Designing a minibinder against a Bacillota ABC transporter domain-containing protein

The target was an ABC transporter domain-containing protein from Bacillota: MSLIRLNNISKKYGKQVVLSNFNLEVEKGEFIGIKGESGKGKSTLLNIIGLLEDCEGNIFFEEKCISSNDTKKVQKLLRNRIGYLFQNFALIDDLSVYDNLKIVLKKSSKKEKMILIQQALEKVGLKDVINKKIYQLSGGEQQRVSVARLILQESDIILADEPTGSLDRKNALIIIKLLEKFHSEGKTIIMVSHDENLFKNCSRIINL

The starting binder was: LEDIDEYYDSFVDLVVGLDEEDREDLLDAIEDFKDTAKYLYLIFRQQGSDRRELFEEIRRSFRRQFRRRLRRARRR

Modelled complex:
């Protein structure tokens, strides 16, 4: 049984065809790398998988057909199952680390939220940052906050769009190690990257 | 983003006078919908896509659930 299945997926922007009758089956626990030249639809494919963009064709999640227009199902999947890691971190610069992380936590007391957030920050190698505003953090620290958000969300599917693209080599290796840890825990990872070294850990590579 | 806070926080005054259990239930609903909207805003912002209809549907769903729970709480 596939975790995610794309069936005859097509996408256009105006007259520009980005995907044409594209098929993909994703098994639980895979680490899939998507490579290709810039402008070949890597991020578009990732966003179609993540239900952020519409498309022609069918998308199945655990054998159930899902449309990006089904707002309730999209909301539940993005909230509970699908976690995103973006090149530009997707954090609110003017808010604290605490405020950025609490938004993915569910039914918890304020005391319990503080404990969970502190534990997640420790797992990504950050201490004493919980009350800092995001703009006070380096890019490497911000990306680790984004990874802490994935930990707190408890998503089992991780979509990573150039997750090390804004990072120096030292910080990129930290993020790679965290992604490898997620994969070793049985999470499914689909990653877009230009970094050849990231693909050596993938269970499968897709060329667009 | 301030628009998300303004919208959902405007419902906080409606729970004044309810018993503690009902008030906490409704306040939790306000916070949960607000946090969900903020998270999805961040995710869709990276795409550069205007998904106003998605966020309006979230607001409609919230209003429907909130009003139902509020009416039930006020009968006590």
């Amino acid at each position: 049984m596939s975790l995610i299945r794309l069936n005859n997926i097509s996408k256009k922007y105006g007259k520009q065809v980005v995907l044409s009758n594209f098929n993909l089956e994703v098994e639980k626990g895979e680490f899939i790398g998507i490579k290709g030249e810039s402008g070949k639809g890597k991020s578009t494919l990732l966003n179609i998988i993540g239900l952020l963009e519409d498309c022609e064709g069918n998308i199945f999640f655990e054998e159930k057909c899902i449309s990006s227009n089904d707002t309730k199902k999209v909301q539940k999947l993005l909230r509970n199952r699908i976690g995103y890691l973006f090149q530009n971190f997707a954090l609110i610069d003017d808010l604290s680390v605490y405020d950025n992380l609490k938004i993915v936590l569910k039914k918890s007391s304020k005391k319990e939220k503080m404990i969970l957030i502190q534990q997640a920050l420790e797992k990504v190698g950050l201490k004493d940052v919980i009350n800092k505003k995001i703009y006070q953090l380096s890019g490497g620290e911000q990306q680790r906050v984004s990874v802490a958000r994935l930990i707190l969300q408890e998503s089992d599917i991780i979509l990573a769009d150039e997750p090390t693209g804004s990072l120096d080599r030292k910080n990129a290796l930290i993020i790679i190690k965290l992604l490898e840890k997620f994969h070793s825990e049985g999470k499914t990872i689909i990653m877009v990257s230009h970094d050849e070294n990231l693909f050596k850990n993938c269970s499968r590579i897709i060329n667009l | 983003l301030e628009d998300i806070d303004e919208y959902y926080d405007s419902f906080v005054d409606l729970v004044v006078g309810l018993d503690e259990e009902d008030r906490e239930d409704l306040l939790d609903a306000i916070e949960d919908f607000k946090d969900t909207a903020k998270y999805l805003y961040l995710i869709f912002r990276q795409q550069g896509s205007d998904r106003r209809e998605l966020f309006e549907e979230i607001r409609r769903s919230f209003r429907r659930q909130f009003r139902r729970r509020l009416r039930r709480a006020r009968r006590r």

Every structure and binding outcome here was predicted by computation, and none was measured.

1. The first design changed the binder's L to W at position 40 and Q to L at position 46. Predicted affinity fell sharply. L40 had rested against target Q75 and L78, while Q46 had touched target F86 and A90 and hydrogen-bonded to N88. No reliable pose emerged, so neither substitution could be singled out.

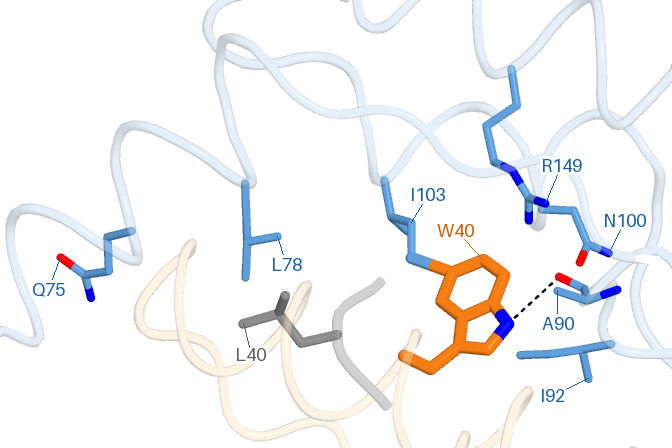
L to W at position 40 near target Q75 and L78, with the old side chain gray, the new one orange and target residues blue. Dashes in these pictures mark polar contacts in a single prediction; only those that persist from model to model count as bonds in the text.

2. With L to S at position 40 alone, predicted affinity was far lower, and the binder could not be placed with confidence. Small, polar serine probably could not cover target Q75 and L78 as leucine had.

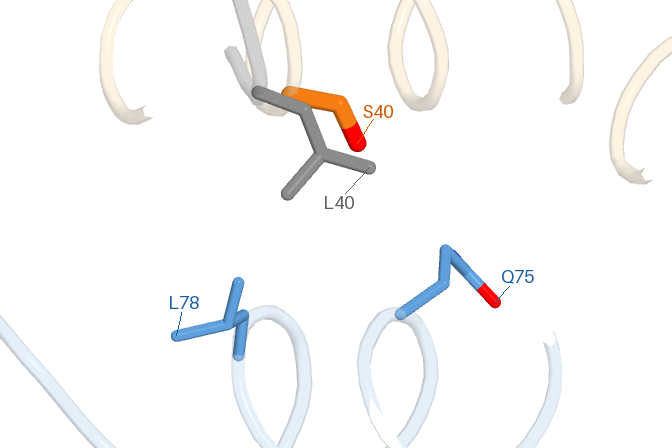
L to S at position 40, with target Q75 and L78.

3. Next came L to M at position 1, Y to S at 39, Q to D at 46 and E to Q at 57. The design ranked far lower. Y39 had lain against target I103, V104 and R149, hydrogen-bonding to Q153. In a shifted pose, S39 met target L52 and F86 instead, and D46 lacked the hydrogen bond to target N88. Either loss may have mattered.

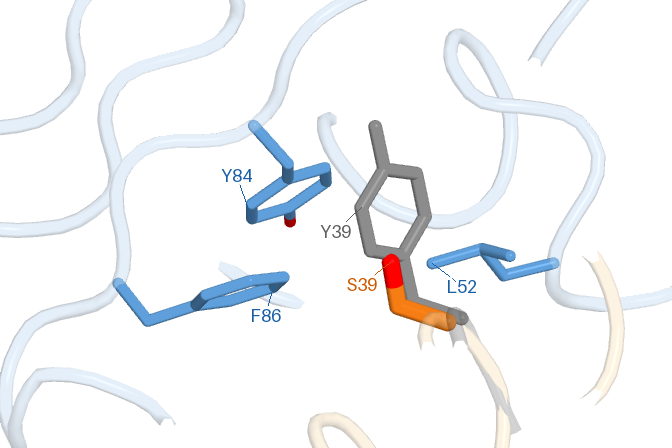
Y to S at position 39 near target L52, Y84 and F86, with the old binder overlaid on the new pose.

4. Changing L to E at position 42 greatly decreased predicted affinity. Leucine had touched target I92, and after a shift in pose, glutamate sat against target A90, L91 and I92. Placing a charge among these nonpolar residues was probably costly.

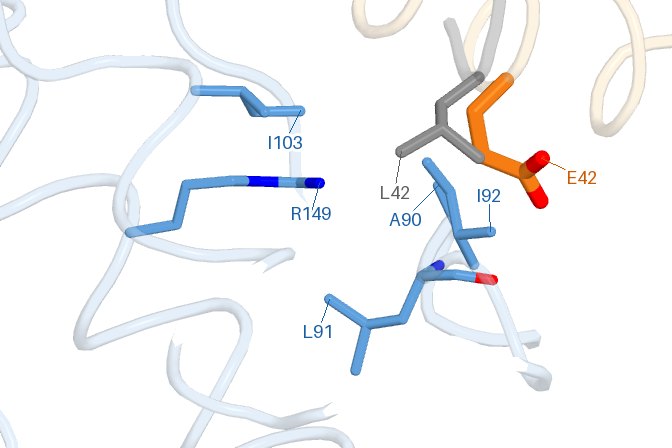
L to E at position 42, with target A90, L91 and I92.

5. D to T at position 32 with Y to F at 39 left predicted affinity about level. The pose shifted, taking the ring from target I103 and V104 toward L52, Y84 and F86, while position 32 remained marginal. New contacts may have offset lost ones, and the start remained the running best.

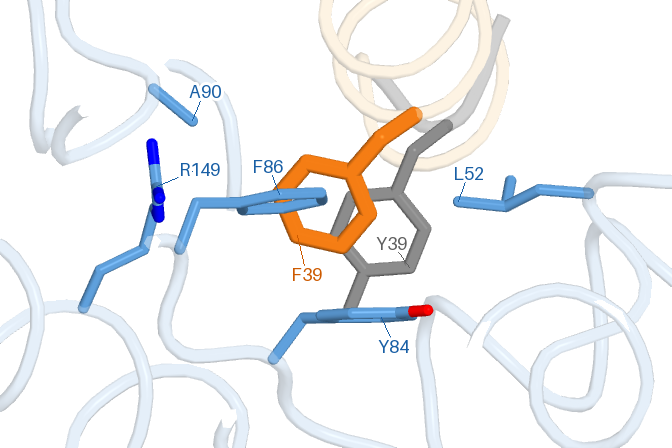
Y to F at position 39 near target L52, Y84, F86 and R149, with the old binder overlaid on the new pose.

6. This design combined L to V at position 1, D to E at 32, Y to N at 39 and L to V at 42. It ranked about the same. The binder moved again, perhaps compensating: N39 hydrogen-bonded to target N88, and V42 settled against target L52, Y84 and F86.

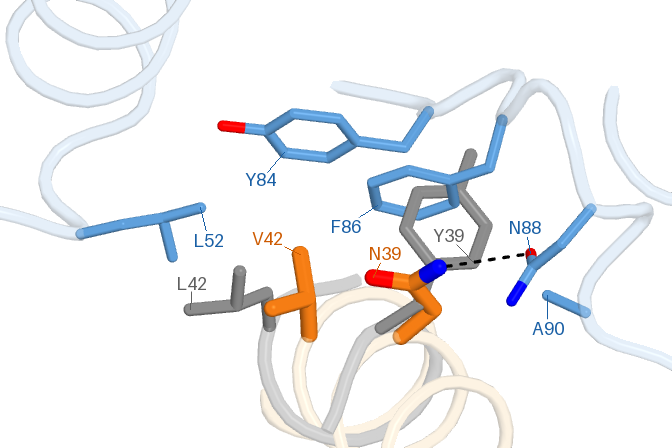
Y to N at position 39 and L to V at 42 near target F86 and N88, with the old binder overlaid on the new pose.

7. With Q to R at position 47 and E to D at 53, predicted affinity rose, giving a new running best. Q47 had hydrogen-bonded to the backbone of target L52. The longer, positive arginine formed a salt bridge with target D161, hydrogen-bonded to N47 and lay against L52 and F86. That plausibly helped, but binder D53 also gained contact with target T71, so the credit could not be assigned.

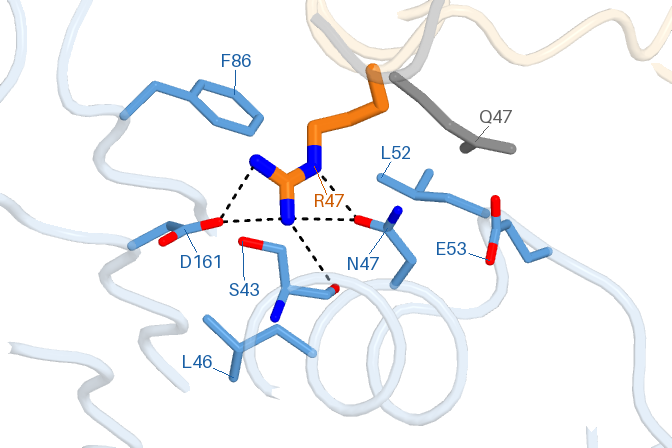
Q to R at position 47, with target N47, L52, F86 and D161.

8. S to V at position 49 increased predicted affinity and was carried forward. This loop residue traded a hydrogen bond to the backbone of target L52 for packing against target L52 and E53. Binder R51 also gained hydrogen bonds to the target backbone at L51 and L52, suggesting that valine helped seat the loop.

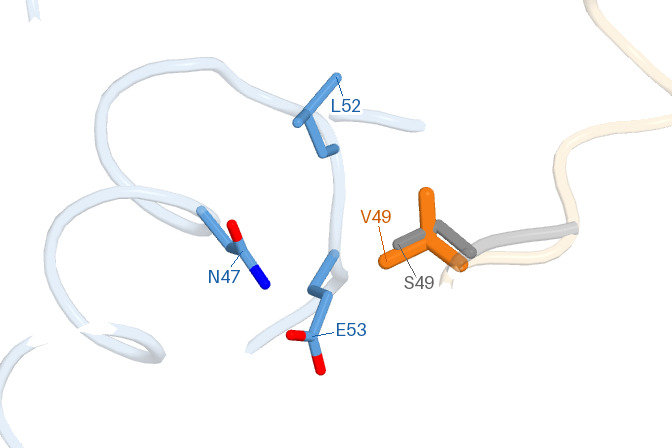
S to V at position 49, with target L52 and E53.

9. R to L at position 47 and R to W at 69 made the design far less likely to bind, by the model. No dependable pose was found. R69 had sat near the like charge of target K107, but any relief there may have been outweighed by losing R47's salt bridge to target D161.

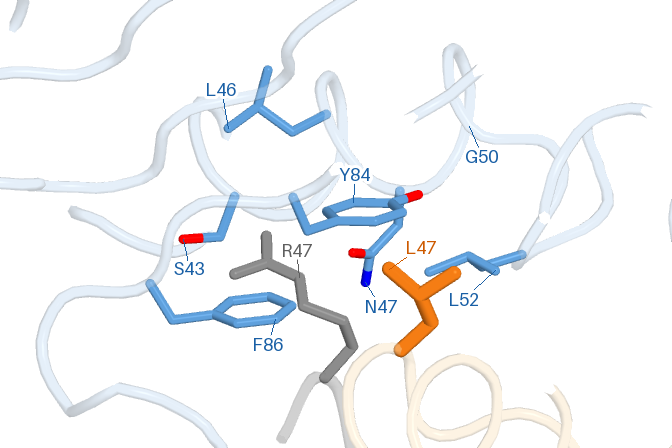
R to L at position 47 near target N47, L52 and F86, with the variant overlaid on the earlier pose.

10. After F to Q at position 44, predicted affinity was essentially unchanged, and the running best stood. Phenylalanine had touched target L52 and L78, whereas glutamine found no lasting partner. The ring seemed dispensable, though a new contact between binder D28 and target K107 may have compensated.

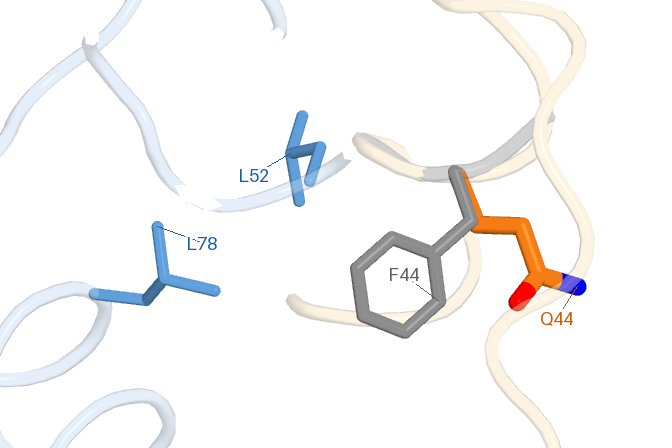
F to Q at position 44, with target L52 and L78.

11. The next design carried L to M at position 40, R to Q at 47, R to L at 51 and D to L at 53. It ranked much lower. In a shifted pose, M40 still reached target L78, but the salt bridge to target D161 vanished, along with R51's hydrogen bonds to the target backbone and D53's contact with target T71. Losing these anchors together probably hurt.

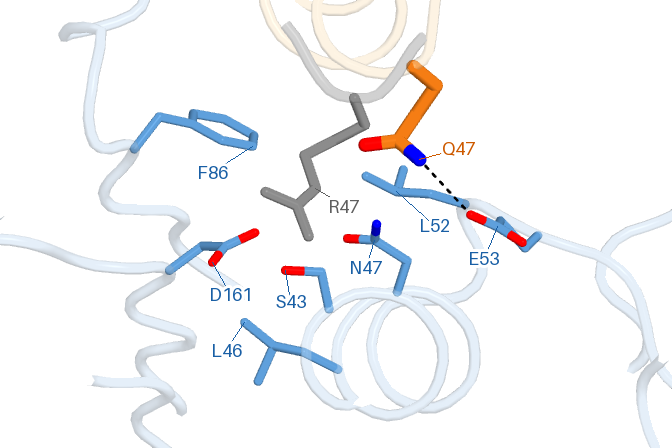
R to Q at position 47, with target N47, L52 and D161.

12. V to A at position 49 lowered predicted affinity. Valine had covered target L52 and E53, but alanine only grazed L52, and binder R51 lost its hydrogen bond to that residue's backbone. A methyl group was apparently too small here.

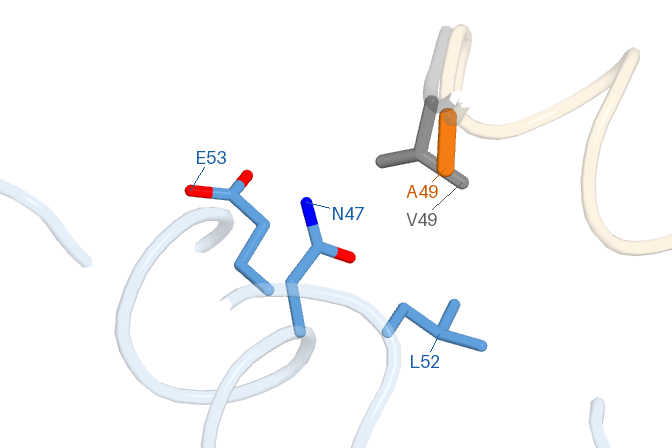
V to A at position 49, with target L52 and E53.

13. With L to V at position 1 and L to F at 42, predicted affinity fell steeply. Position 1 let go of target I92, while F42 touched both I92 and I103. Binder R51 lost hydrogen bonds to target L51 and L52, so the bulkier ring may have disturbed the fit, although it was not tested alone.

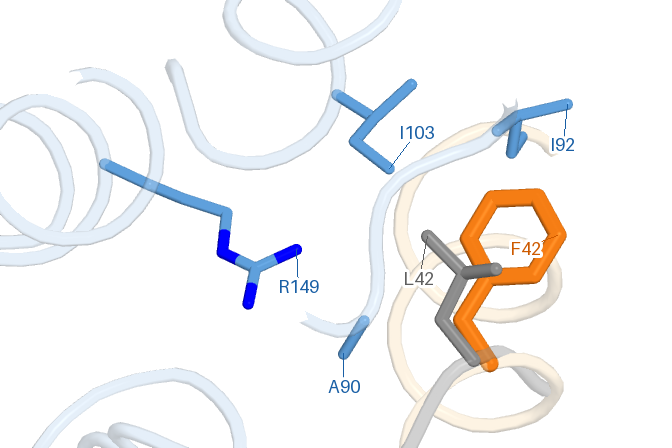
L to F at position 42, with target I92 and I103.

14. K to E at position 38 and Y to L at 39 ranked about level with the running best and were not kept. Position 38 still only brushed target I103. L39 retained contact with target I103 and V104 without the hydrogen bond to Q153, suggesting that nonpolar packing could suffice there.

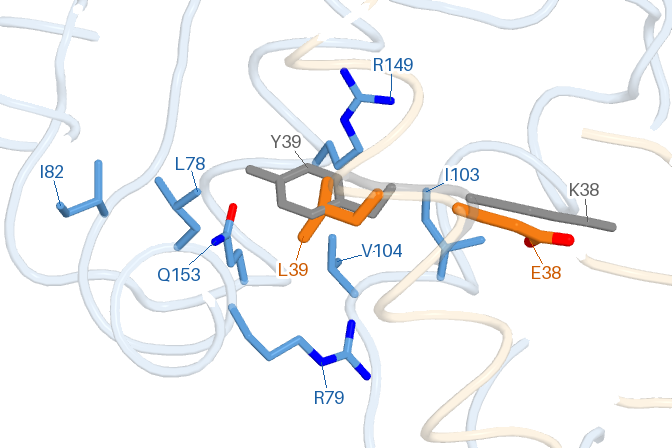
Y to L at position 39 and K to E at 38, with target R79, I103, V104 and Q153.

15. Then came E to K at position 31, R to K at 45, R to E at 47 and L to M at 54. Predicted affinity held roughly steady, and the running best stayed. The pose, however, was different. Position 31 swapped its salt bridge from target K102 to target E53, E47 had no stable contact, and position 54 moved from target T71, V74 and Q75 to I92, L95 and I103. This said little about tolerance in the earlier pose.

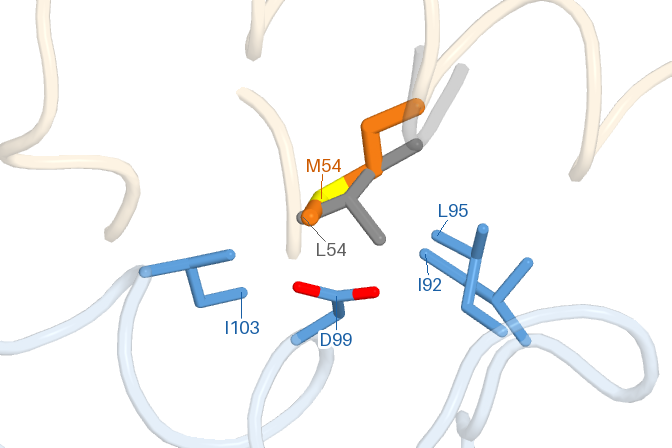
L to M at position 54 near target I92, L95 and I103, with the old binder overlaid on the new pose.

16. This design combined D to F at position 32, L to F at 40, Q to E at 46 and S to Q at 61. Predicted affinity was higher, and it became the running best. Where aspartate had made only glancing contacts, F32 lay against target R79, K106 and K107, whose long side chains offer nonpolar surface. F40 extended its position's reach from target L78 to Q75 and R79. E46 hydrogen-bonded to target N88, and Q61 to target Q75. Any of these could have contributed.

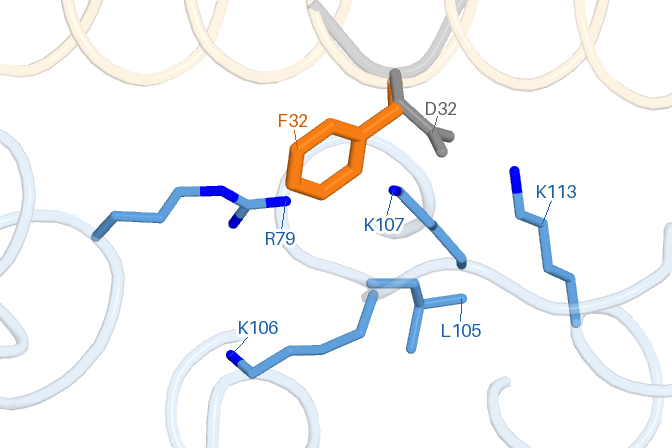
D to F at position 32, with target R79, K106 and K107.

17. K to R at position 34 and R to E at 72 made no clear difference to predicted affinity and were not kept. Neither position engaged the target consistently, before or after.

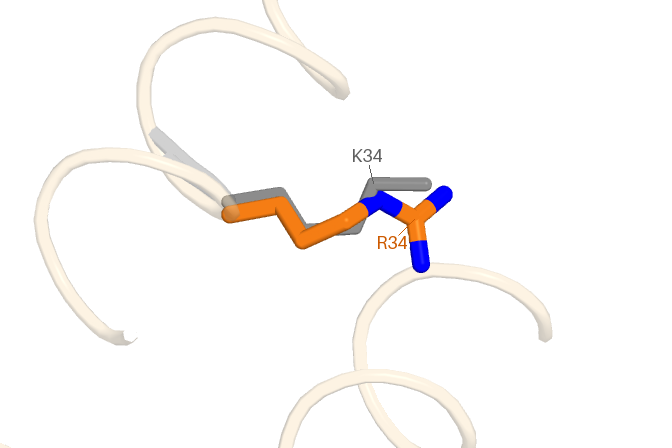
K to R at position 34, with no target residue near enough to draw.

The overall best was design 16, which ranked far higher than the start and had a confidently predicted interface: LEDIDEYYDSFVDLVVGLDEEDREDLLDAIEFFKDTAKYFYLIFRERGVDRRDLFEEIRRQFRRQFRRRLRRARRR

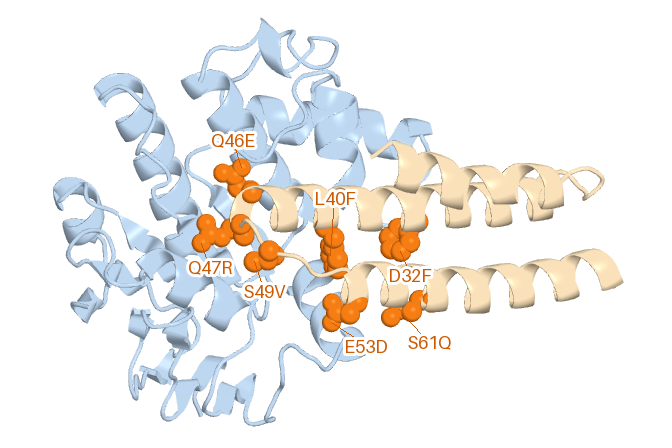
The final complex, with the target pale blue, the binder pale orange and side chains that differ from the start as orange spheres.

So what did this target want? The predictions favored an interface carried by the binder's second helix and the following loop. Its nonpolar core placed leucine or phenylalanine at 40 against target L78, leucine at 42 against target I92, and isoleucine at 43, which was never varied, against target L52, Y84 and F86. Tyrosine or leucine at 39 served against target I103 and V104. Valine at 49, beside target L52, was the only gain traced to a single substitution.

Around that core, the predictions favored designs with arginine at 47 reaching target D161, arginine at 51 bonding to the target backbone, and acidic residues at 31 and 35 facing target K102. Binder F32, F40, E46 and Q61 were favored as a group, and D53 together with R47. The changes to avoid, by the model, were serine at 40, glutamate at 42 and alanine at 49. Less certainly, because they came with other substitutions, the predictions also argued against tryptophan at 40, phenylalanine at 42 and giving up the arginines at 47 and 51 in this pose.